The binder covered a largely helical surface of its target, a Flavobacterium sensor of an ECF-type sigma factor, where hydrophobic side chains lay among lysines and arginines. It was a 94-residue minibinder that met this surface with two helices.

Target sequence: MKIKNILPILLFLTSFPFYAQNEKTNQKLEKIKAYKISFLNEELELASAEAEKFWPLYHAYEEKKYKLRHEKMETYLQKLSDDTINSTSEKQARALLSQMENTNRALYLLRKNYLSSLRQVLPAKKIVRLIKSEKDFNRKLLKQYRDKAGKK

Starting binder: MLEEFERILEEFDRELRKAFKIIEEFEKRLEEVRKELKESGGEESEELEEELEELEEDFDMAYFFVIQLVAKREVYEELAAAIDDENAKKDKKK

Predicted starting complex, target first:
């Protein structure tokens, strides 16, 4: 799947009159985040010493990852529309491609460094469990909302 | 006003259905690449590993976008419910 398969979803979000982020949306996102933390806590069964070192690493990683993903989403929404591309100079287009590549590289290095730090704190089995549990949470969350959206 | 929120929720649901279909296609492609990676070796394995990493990031990004959309939908759903509750109070007020 290429990035352009995600683009229709992003363009739809910009078409809504309520697209702008607001405090109520942020509160819902914080509740989802709290739900994920509770789920991971149950799945990982961390010892107290492990938890003291793990959670600060997890929160720092999640905060930086959210910023980079928001930057990536903003680039798609604001800079890859047909109108913007048609008015973009060759120099501006090269700068945009470099920014997109830099953001993807930053996400890759962030994950690599995070996993390296986790290996100093957790047994490998719990790191694998963490990776699986994050994917399981995403599926659980989307299944819950798929039923709300899924008729017709 | 309530009709407008219900129309907006229907638009959310239309786009969520499209997004869920895209996520299903991602999951299918991820499974295909993982299977090919187990069966391969050498130079082809390195290309498949790069494809897998790109697919996983795109997949995680799709989840990220859908979660934002779901959170916004829940705000509008609660607004619609609050409007219903206020109308019911007006109907029963002395």
């Amino acid at each position: 799947m290429k990035i352009k398969n995600i683009l229709p979803i992003l363009l739809f979000l910009t078409s809504f009159p309520f697209y702008a982020q607001n405090e109520k949306t942020n509160q819902k996102l914080e509740k989802i985040k709290a739900y994920k933390i509770s789920f991971l806590n149950e799945e990982l069964e961390l010892a107290s010493a492990e938890a003291e070192k793990f959670w600060p690493l997890y929160h720092a990683y999640e905060e930086k990852k959210y910023k980079l993903r928001h930057e990536k989403m903003e680039t798609y929404l604001q800079k890859l529309s047909d109108d913007t591309i048609n008015s973009t100079s060759e120099k501006q287009a090269r700068a945009l491609l470099s920014q997109m590549e830099n953001t993807n590289r930053a996400l890759y290095l962030l994950r690599k460094n995070y996993l390296s730090s986790l290996r100093q704190v957790l047994p490998a089995k719990k790191i694998v469990r963490l990776i699986k549990s994050e994917k399981d949470f995403n599926r659980k969350l989307l299944k819950q909302y798929r039923d709300k959206a899924g008729k017709k | 006003m309530l009709e407008e929120f219900e129309r907006i929720l229907e638009e959310f649901d239309r786009e969520l259905r499209k997004a869920f279909k895209i996520i299903e296609e991602f999951e299918k492609r991820l499974e295909e690449v993982r299977k090919e990676l187990k069966e391969s070796g050498g130079e082809e394995s390195e290309e498949l590993e790069e494809e897998l990493e790109e697919l996983e990031e795109d997949f995680d990004m799709a989840y990220f976008f859908v979660i934002q959309l779901v959170a916004k939908r829940e705000v509008y759903e609660e607004l619609a419910a609050a409007i219903d509750d206020e109308n019911a109070k007006k109907d029963k007020k002395k």

All structures and outcomes below were computed, so each verdict came from a predicted interface and not from an experiment.

## Mutant 1: position 11

The binder received phenylalanine in place of Glu11, which had rested against the target's Phe16. Predicted affinity rose, and this mutant became the working design. The new ring kept the same partner, and an aromatic side chain probably suited that nonpolar neighbour better than a carboxylate had.

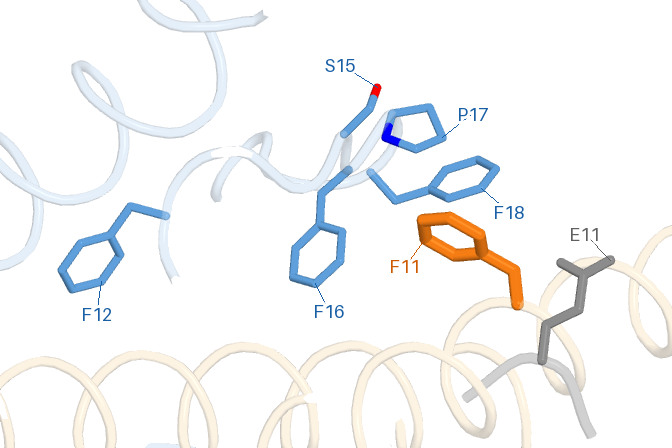
Phenylalanine (orange) in place of Glu11 (gray), with target residues including Phe12, Phe16 and Phe18 in blue. The close-ups each come from a single predicted structure, whose polar contacts are dashed; the text counts only contacts that most of the models share.

## Mutant 2: positions 15, 54 and 72

This mutant carried aspartate in place of Glu15, leucine in place of Glu54 and isoleucine in place of Lys72. Only the lysine had made steady contact, hydrogen-bonding to the backbone of target Tyr19. The modelled interface deteriorated, and the mutations were dropped. In a shifted pose, Asp15 met target Phe12, Leu54 met target Asn104, and Ile72 lay against target Tyr19 and Thr25. Isoleucine's side chain cannot donate a hydrogen bond, one possible cause of the decline.

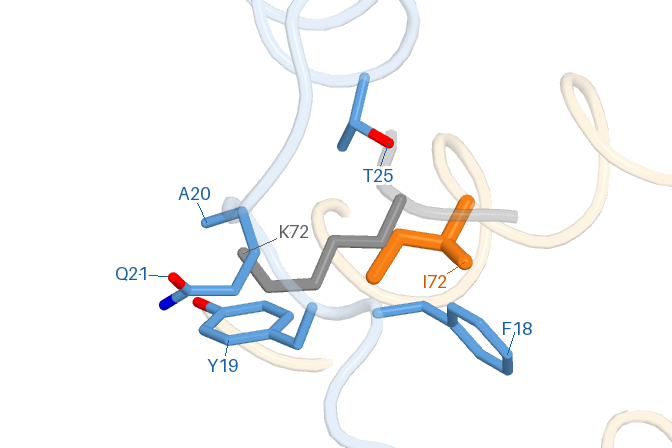
Isoleucine in place of Lys72, near target Tyr19 and Thr25.

## Mutant 3: positions 12 and 29

Next came lysine in place of Phe12 and tyrosine in place of Arg29, neither of which had steadily touched the target. Predicted affinity was lower, so the working design stood. Lys12 found no partner, while Tyr29 reached target Ile3 and Lys4. The binder shifted and lost packing against target Phe16, Phe18 and Leu142, which may have outweighed the gains.

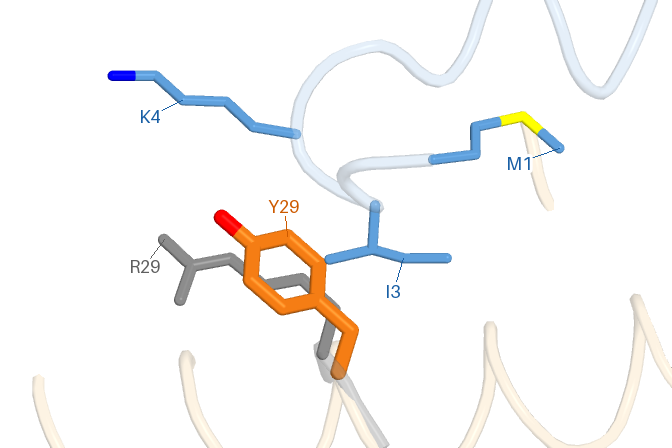
Tyrosine in place of Arg29, beside target Met1, Ile3 and Lys4.

## Mutant 4: positions 64 and 65

Tyrosine went in place of both Phe64 and Phe65. The former had touched target Tyr66, Arg69, His70 and Met73, the latter Met73 alone. Predicted affinity was about the same, and neither mutation was kept. Tyr64 retained target Tyr66 and Arg69, while Tyr65 added target Leu77. The hydroxyl groups seemed tolerated without offering an advantage.

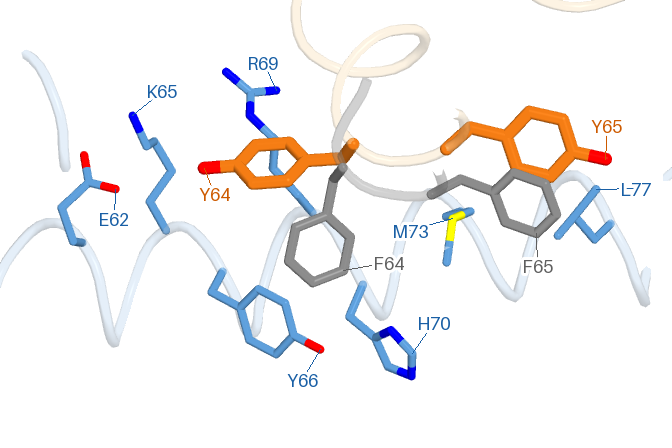
Tyrosines in place of Phe64 and Phe65, among target Tyr66, Arg69, Met73 and Leu77.

## Mutant 5: positions 61 and 63

The mutations were phenylalanine in place of Met61 and glutamine in place of Tyr63. The methionine had contacted target Arg69, Lys72 and Met73; the tyrosine had hydrogen-bonded to target Asn138 and leaned on Leu142. The modelled interface improved, and both were carried forward. Phe61 settled against target Lys72, Met73 and Tyr76, whereas Gln63 kept only target Leu142. A rigid ring at 61 may have packed better than flexible methionine, though neither mutation was tested alone.

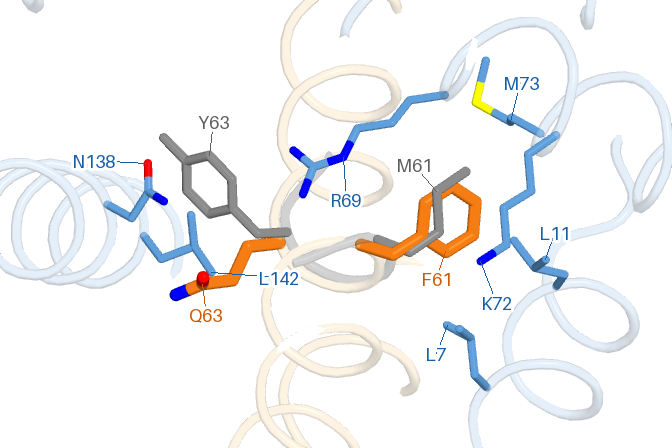
Phenylalanine in place of Met61 and glutamine in place of Tyr63, with target Lys72, Met73, Asn138 and Leu142.

## Mutant 6: positions 55, 57 and 74

This mutant had histidine in place of Leu55 and lysine in place of both Glu57 and Glu74. Leu55 had touched target Ile3, Glu57 had grazed target Arg111, and Glu74 had lain against target Lys28. Predicted affinity fell sharply, and the set was discarded. His55 and Lys57 made no steady contact, while Lys74 stayed beside target Lys28. Reversing two charges near a basic surface was probably costly, and losing the leucine's packing may have contributed.

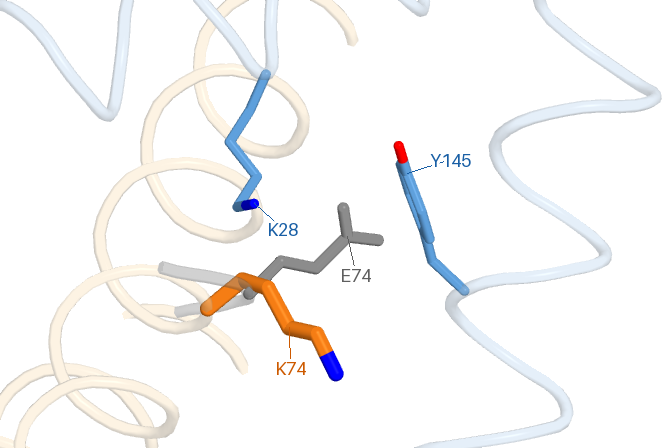
Lysine in place of Glu74, near target Lys28 and Tyr145.

## Mutant 7: position 71

Valine was tried in place of Ala71, a neighbour of target Leu29. Predicted affinity held level, and alanine stayed. The larger side chain also reached target Thr25 and Lys28, but the binder shifted and its Phe26 left target Ile3, perhaps cancelling the gain.

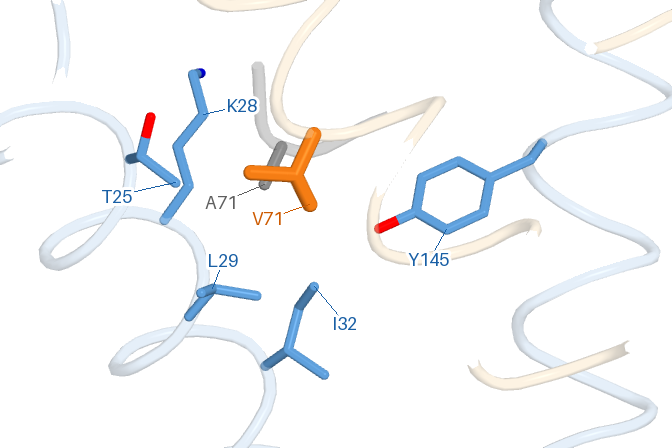
Valine in place of Ala71, with target Thr25, Lys28 and Leu29.

## Mutant 8: positions 20, 24 and 60

The binder took tyrosine in place of Phe20, aspartate in place of Glu24 and glutamate in place of Asp60. Phe20 had covered target Leu142, Tyr145 and Arg146, Glu24 had only brushed that arginine, and Asp60 had formed a salt bridge with target Arg69. Predicted affinity was higher, and all three joined the working design. In the shifted pose, Tyr20 touched only target Arg146, Asp24 formed a salt bridge with it, and Glu60 preserved the bridge to target Arg69. The added charge pair plausibly helped, but its share could not be separated.

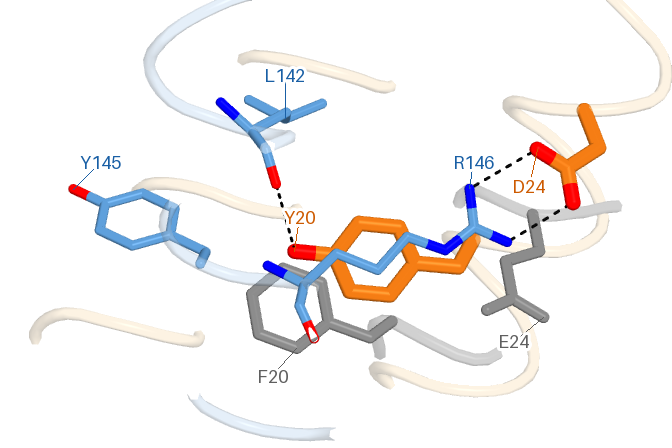
Tyrosine in place of Phe20 and aspartate in place of Glu24, by target Leu142, Tyr145 and Arg146.

## Mutant 9: positions 5, 57 and 63

This mutant combined valine in place of Phe5, leucine in place of Glu57 and serine in place of Gln63. Phe5 had touched target Phe12, Glu57 now paired with target Arg69, and Gln63 had a hydrogen bond to target Asn138 and contact with Leu142. Predicted affinity fell, and none was retained. Val5 lost contact, Leu57 merely grazed target Arg111, and Ser63 scarcely reached the glutamine's partners. Any of these losses could have been responsible.

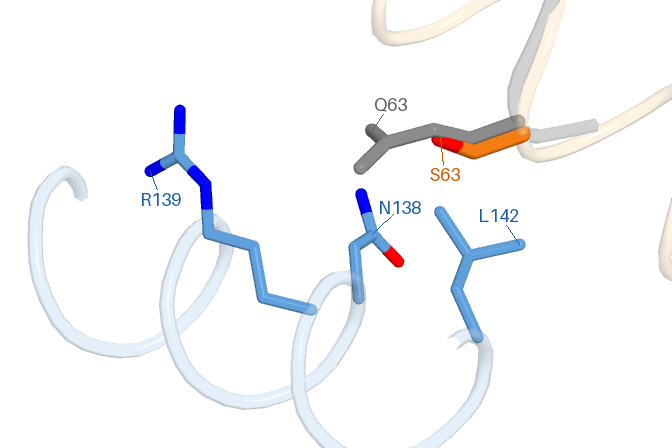
Serine in place of Gln63, near target Asn138, Arg139 and Leu142.

## Mutant 10: positions 20, 65 and 76

Here the binder had aspartate in place of Tyr20, methionine in place of Phe65 and tryptophan in place of Tyr76. On the target, the first old residue had touched Arg146; the second Met73, Tyr76 and Leu77; and the third Phe12, Leu13 and Gln21. The modelled interface deteriorated, leaving the working design unchanged. Asp20 gained a salt bridge and a backbone hydrogen bond with target Arg146. However, Met65 kept only target Met73, and Trp76 only target Gln21, without tyrosine's hydrogen bond to it. Reduced packing may have outweighed the polar gains.

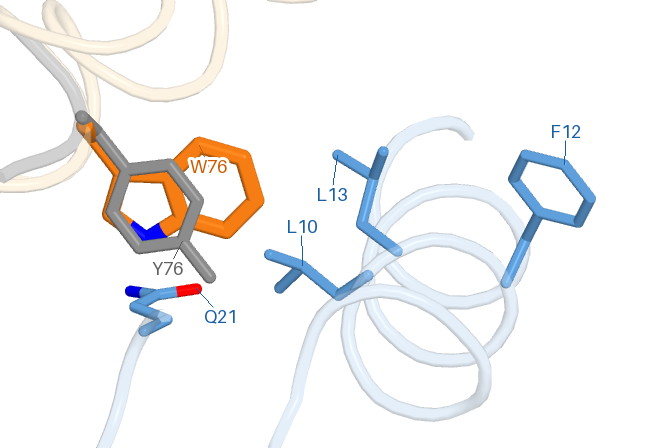
Tryptophan in place of the binder's Tyr76, with target Phe12, Leu13 and Gln21.

## Mutant 11: positions 58 and 70

Glutamate went in place of Asp58, which had skimmed target Lys72, and isoleucine in place of Val70, which had rested on target Tyr145. Predicted affinity hardly moved, and neither was adopted. Glu58 formed a salt bridge with that lysine, and Ile70 stayed on the tyrosine. The binder's Glu74 lost its bridge to target Lys28, suggesting an even trade.

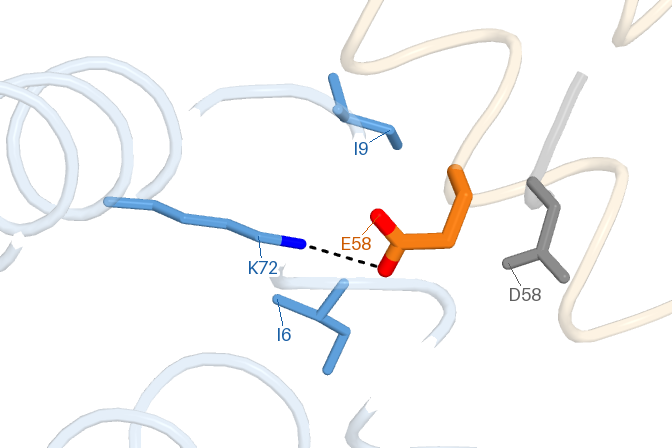
Glutamate in place of Asp58, near target Ile6, Ile9 and Lys72.

## Mutant 12: position 68

The sole mutation was histidine in place of Gln68, which had contacted target Leu29 and Met73. The modelled interface was comparable, so glutamine remained. Histidine touched the same pair, suggesting that either polar side chain could fill this space.

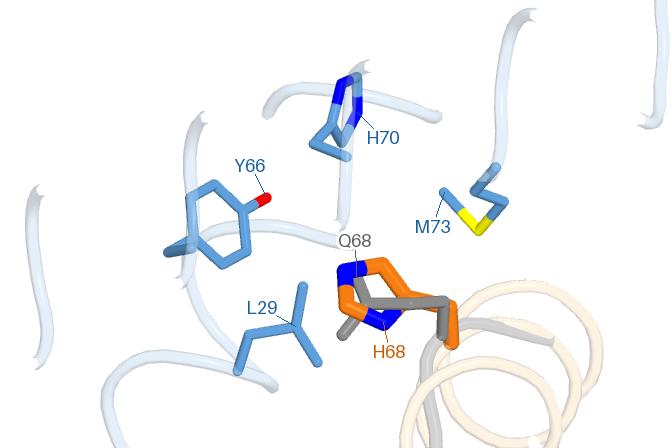
Histidine in place of Gln68, with target Leu29 and Met73.

## Mutant 13: position 4

This mutant had methionine in place of Glu4, which had just brushed target Phe12. With predicted affinity essentially unchanged, it was set aside. Methionine made no lasting contact, so this position probably contributed little.

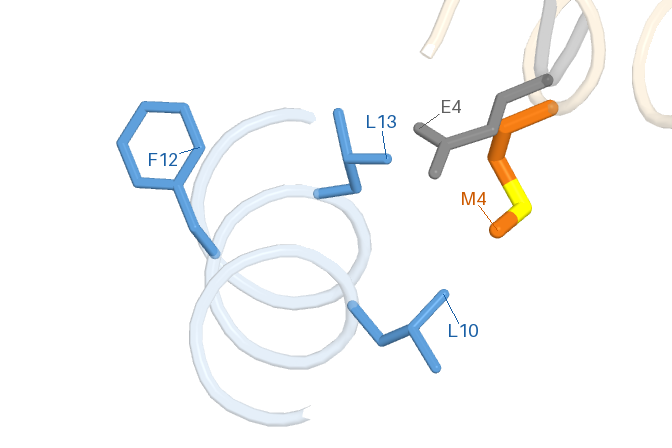
Methionine in place of Glu4, shown with target Leu10, Phe12 and Leu13.

## Mutant 14: position 39

Alanine was put in place of Glu39, which had no steady partner on the target. Predicted affinity stayed much the same, and the mutation was not kept. Alanine also made no contact, as expected of a position away from the interface.

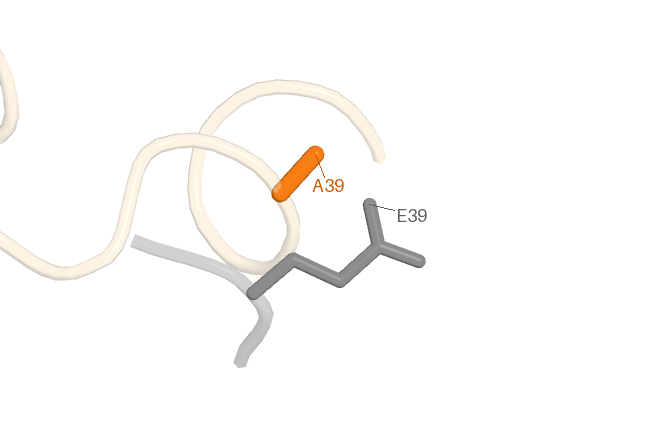
Alanine in place of Glu39, with no target residue near enough to show.

## Mutant 15: positions 12, 15 and 65

The binder carried alanine in place of Phe12, lysine in place of Glu15 and leucine in place of Phe65. Its Phe12 had touched target Leu13, Glu15 had lacked a steady partner, and Phe65 had covered target Met73, Tyr76 and Leu77. The modelled interface was about as good as before, and the working design stood. As the binder shifted, Ala12 met target Phe16, Lys15 touched target Phe12 and hydrogen-bonded to Ser15, and Leu65 met target Leu10, Leu13 and Met73. New contacts apparently balanced those lost.

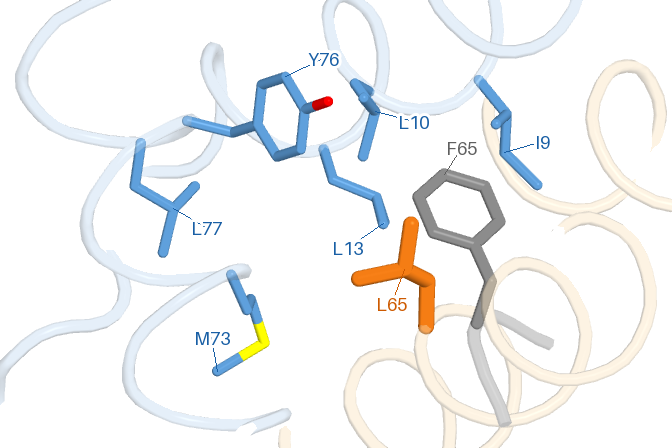
Leucine in place of Phe65, among target Leu10, Leu13, Met73, Tyr76 and Leu77.

## The resulting design

Mutant 8 was the best overall, with far higher predicted affinity than the starting binder. It had accumulated Phe11, Tyr20, Asp24, Glu60, Phe61 and Gln63.

Final binder: MLEEFERILEFFDRELRKAYKIIDEFEKRLEEVRKELKESGGEESEELEEELEELEEDFEFAQFFVIQLVAKREVYEELAAAIDDENAKKDKKK

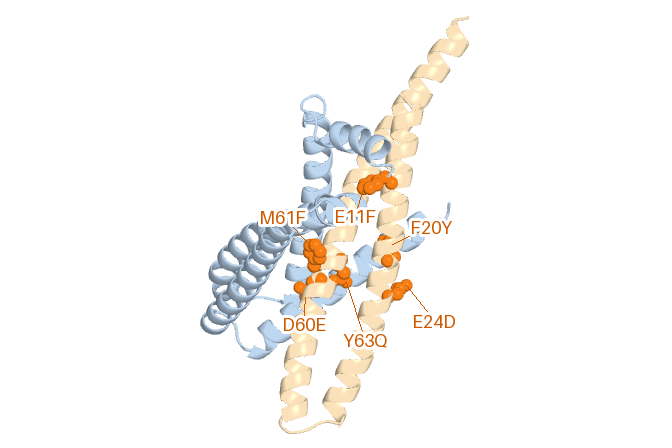
The whole final complex, with the target pale blue, the binder pale orange and side chains that differ from the start as orange spheres.

The predictions favored a hydrophobic centre on the binder's second helix, with Phe61, Phe64 and Phe65 gathered around target Met73. Tyrosine at 64 and 65, or leucine at 65, was tolerated in combination. Further along, the binder's Val66, Ile67 and Val70 covered target Leu141, Leu142 and Tyr145, while its Gln63 and Tyr76 hydrogen-bonded to target Asn138 and Gln21, respectively. Phenylalanine at 11 was the only mutation shown to help by itself, although its contact with target Phe16 was absent from the final model.

Around this centre, the predictions favored acidic binder residues facing the target's basic ones: Asp24 opposite Arg146, Glu57 and Glu60 opposite Arg69, and Glu74 opposite Lys28 and Lys148. Extra bulk at 70 or 71 and mutations at 4 or 39 brought no evident gain. The changes to avoid, inferred only from combined mutants, were lysines at 57 and 74, smaller side chains at 5 and 63, and replacements that gave up hydrogen bonds at 72 or 76.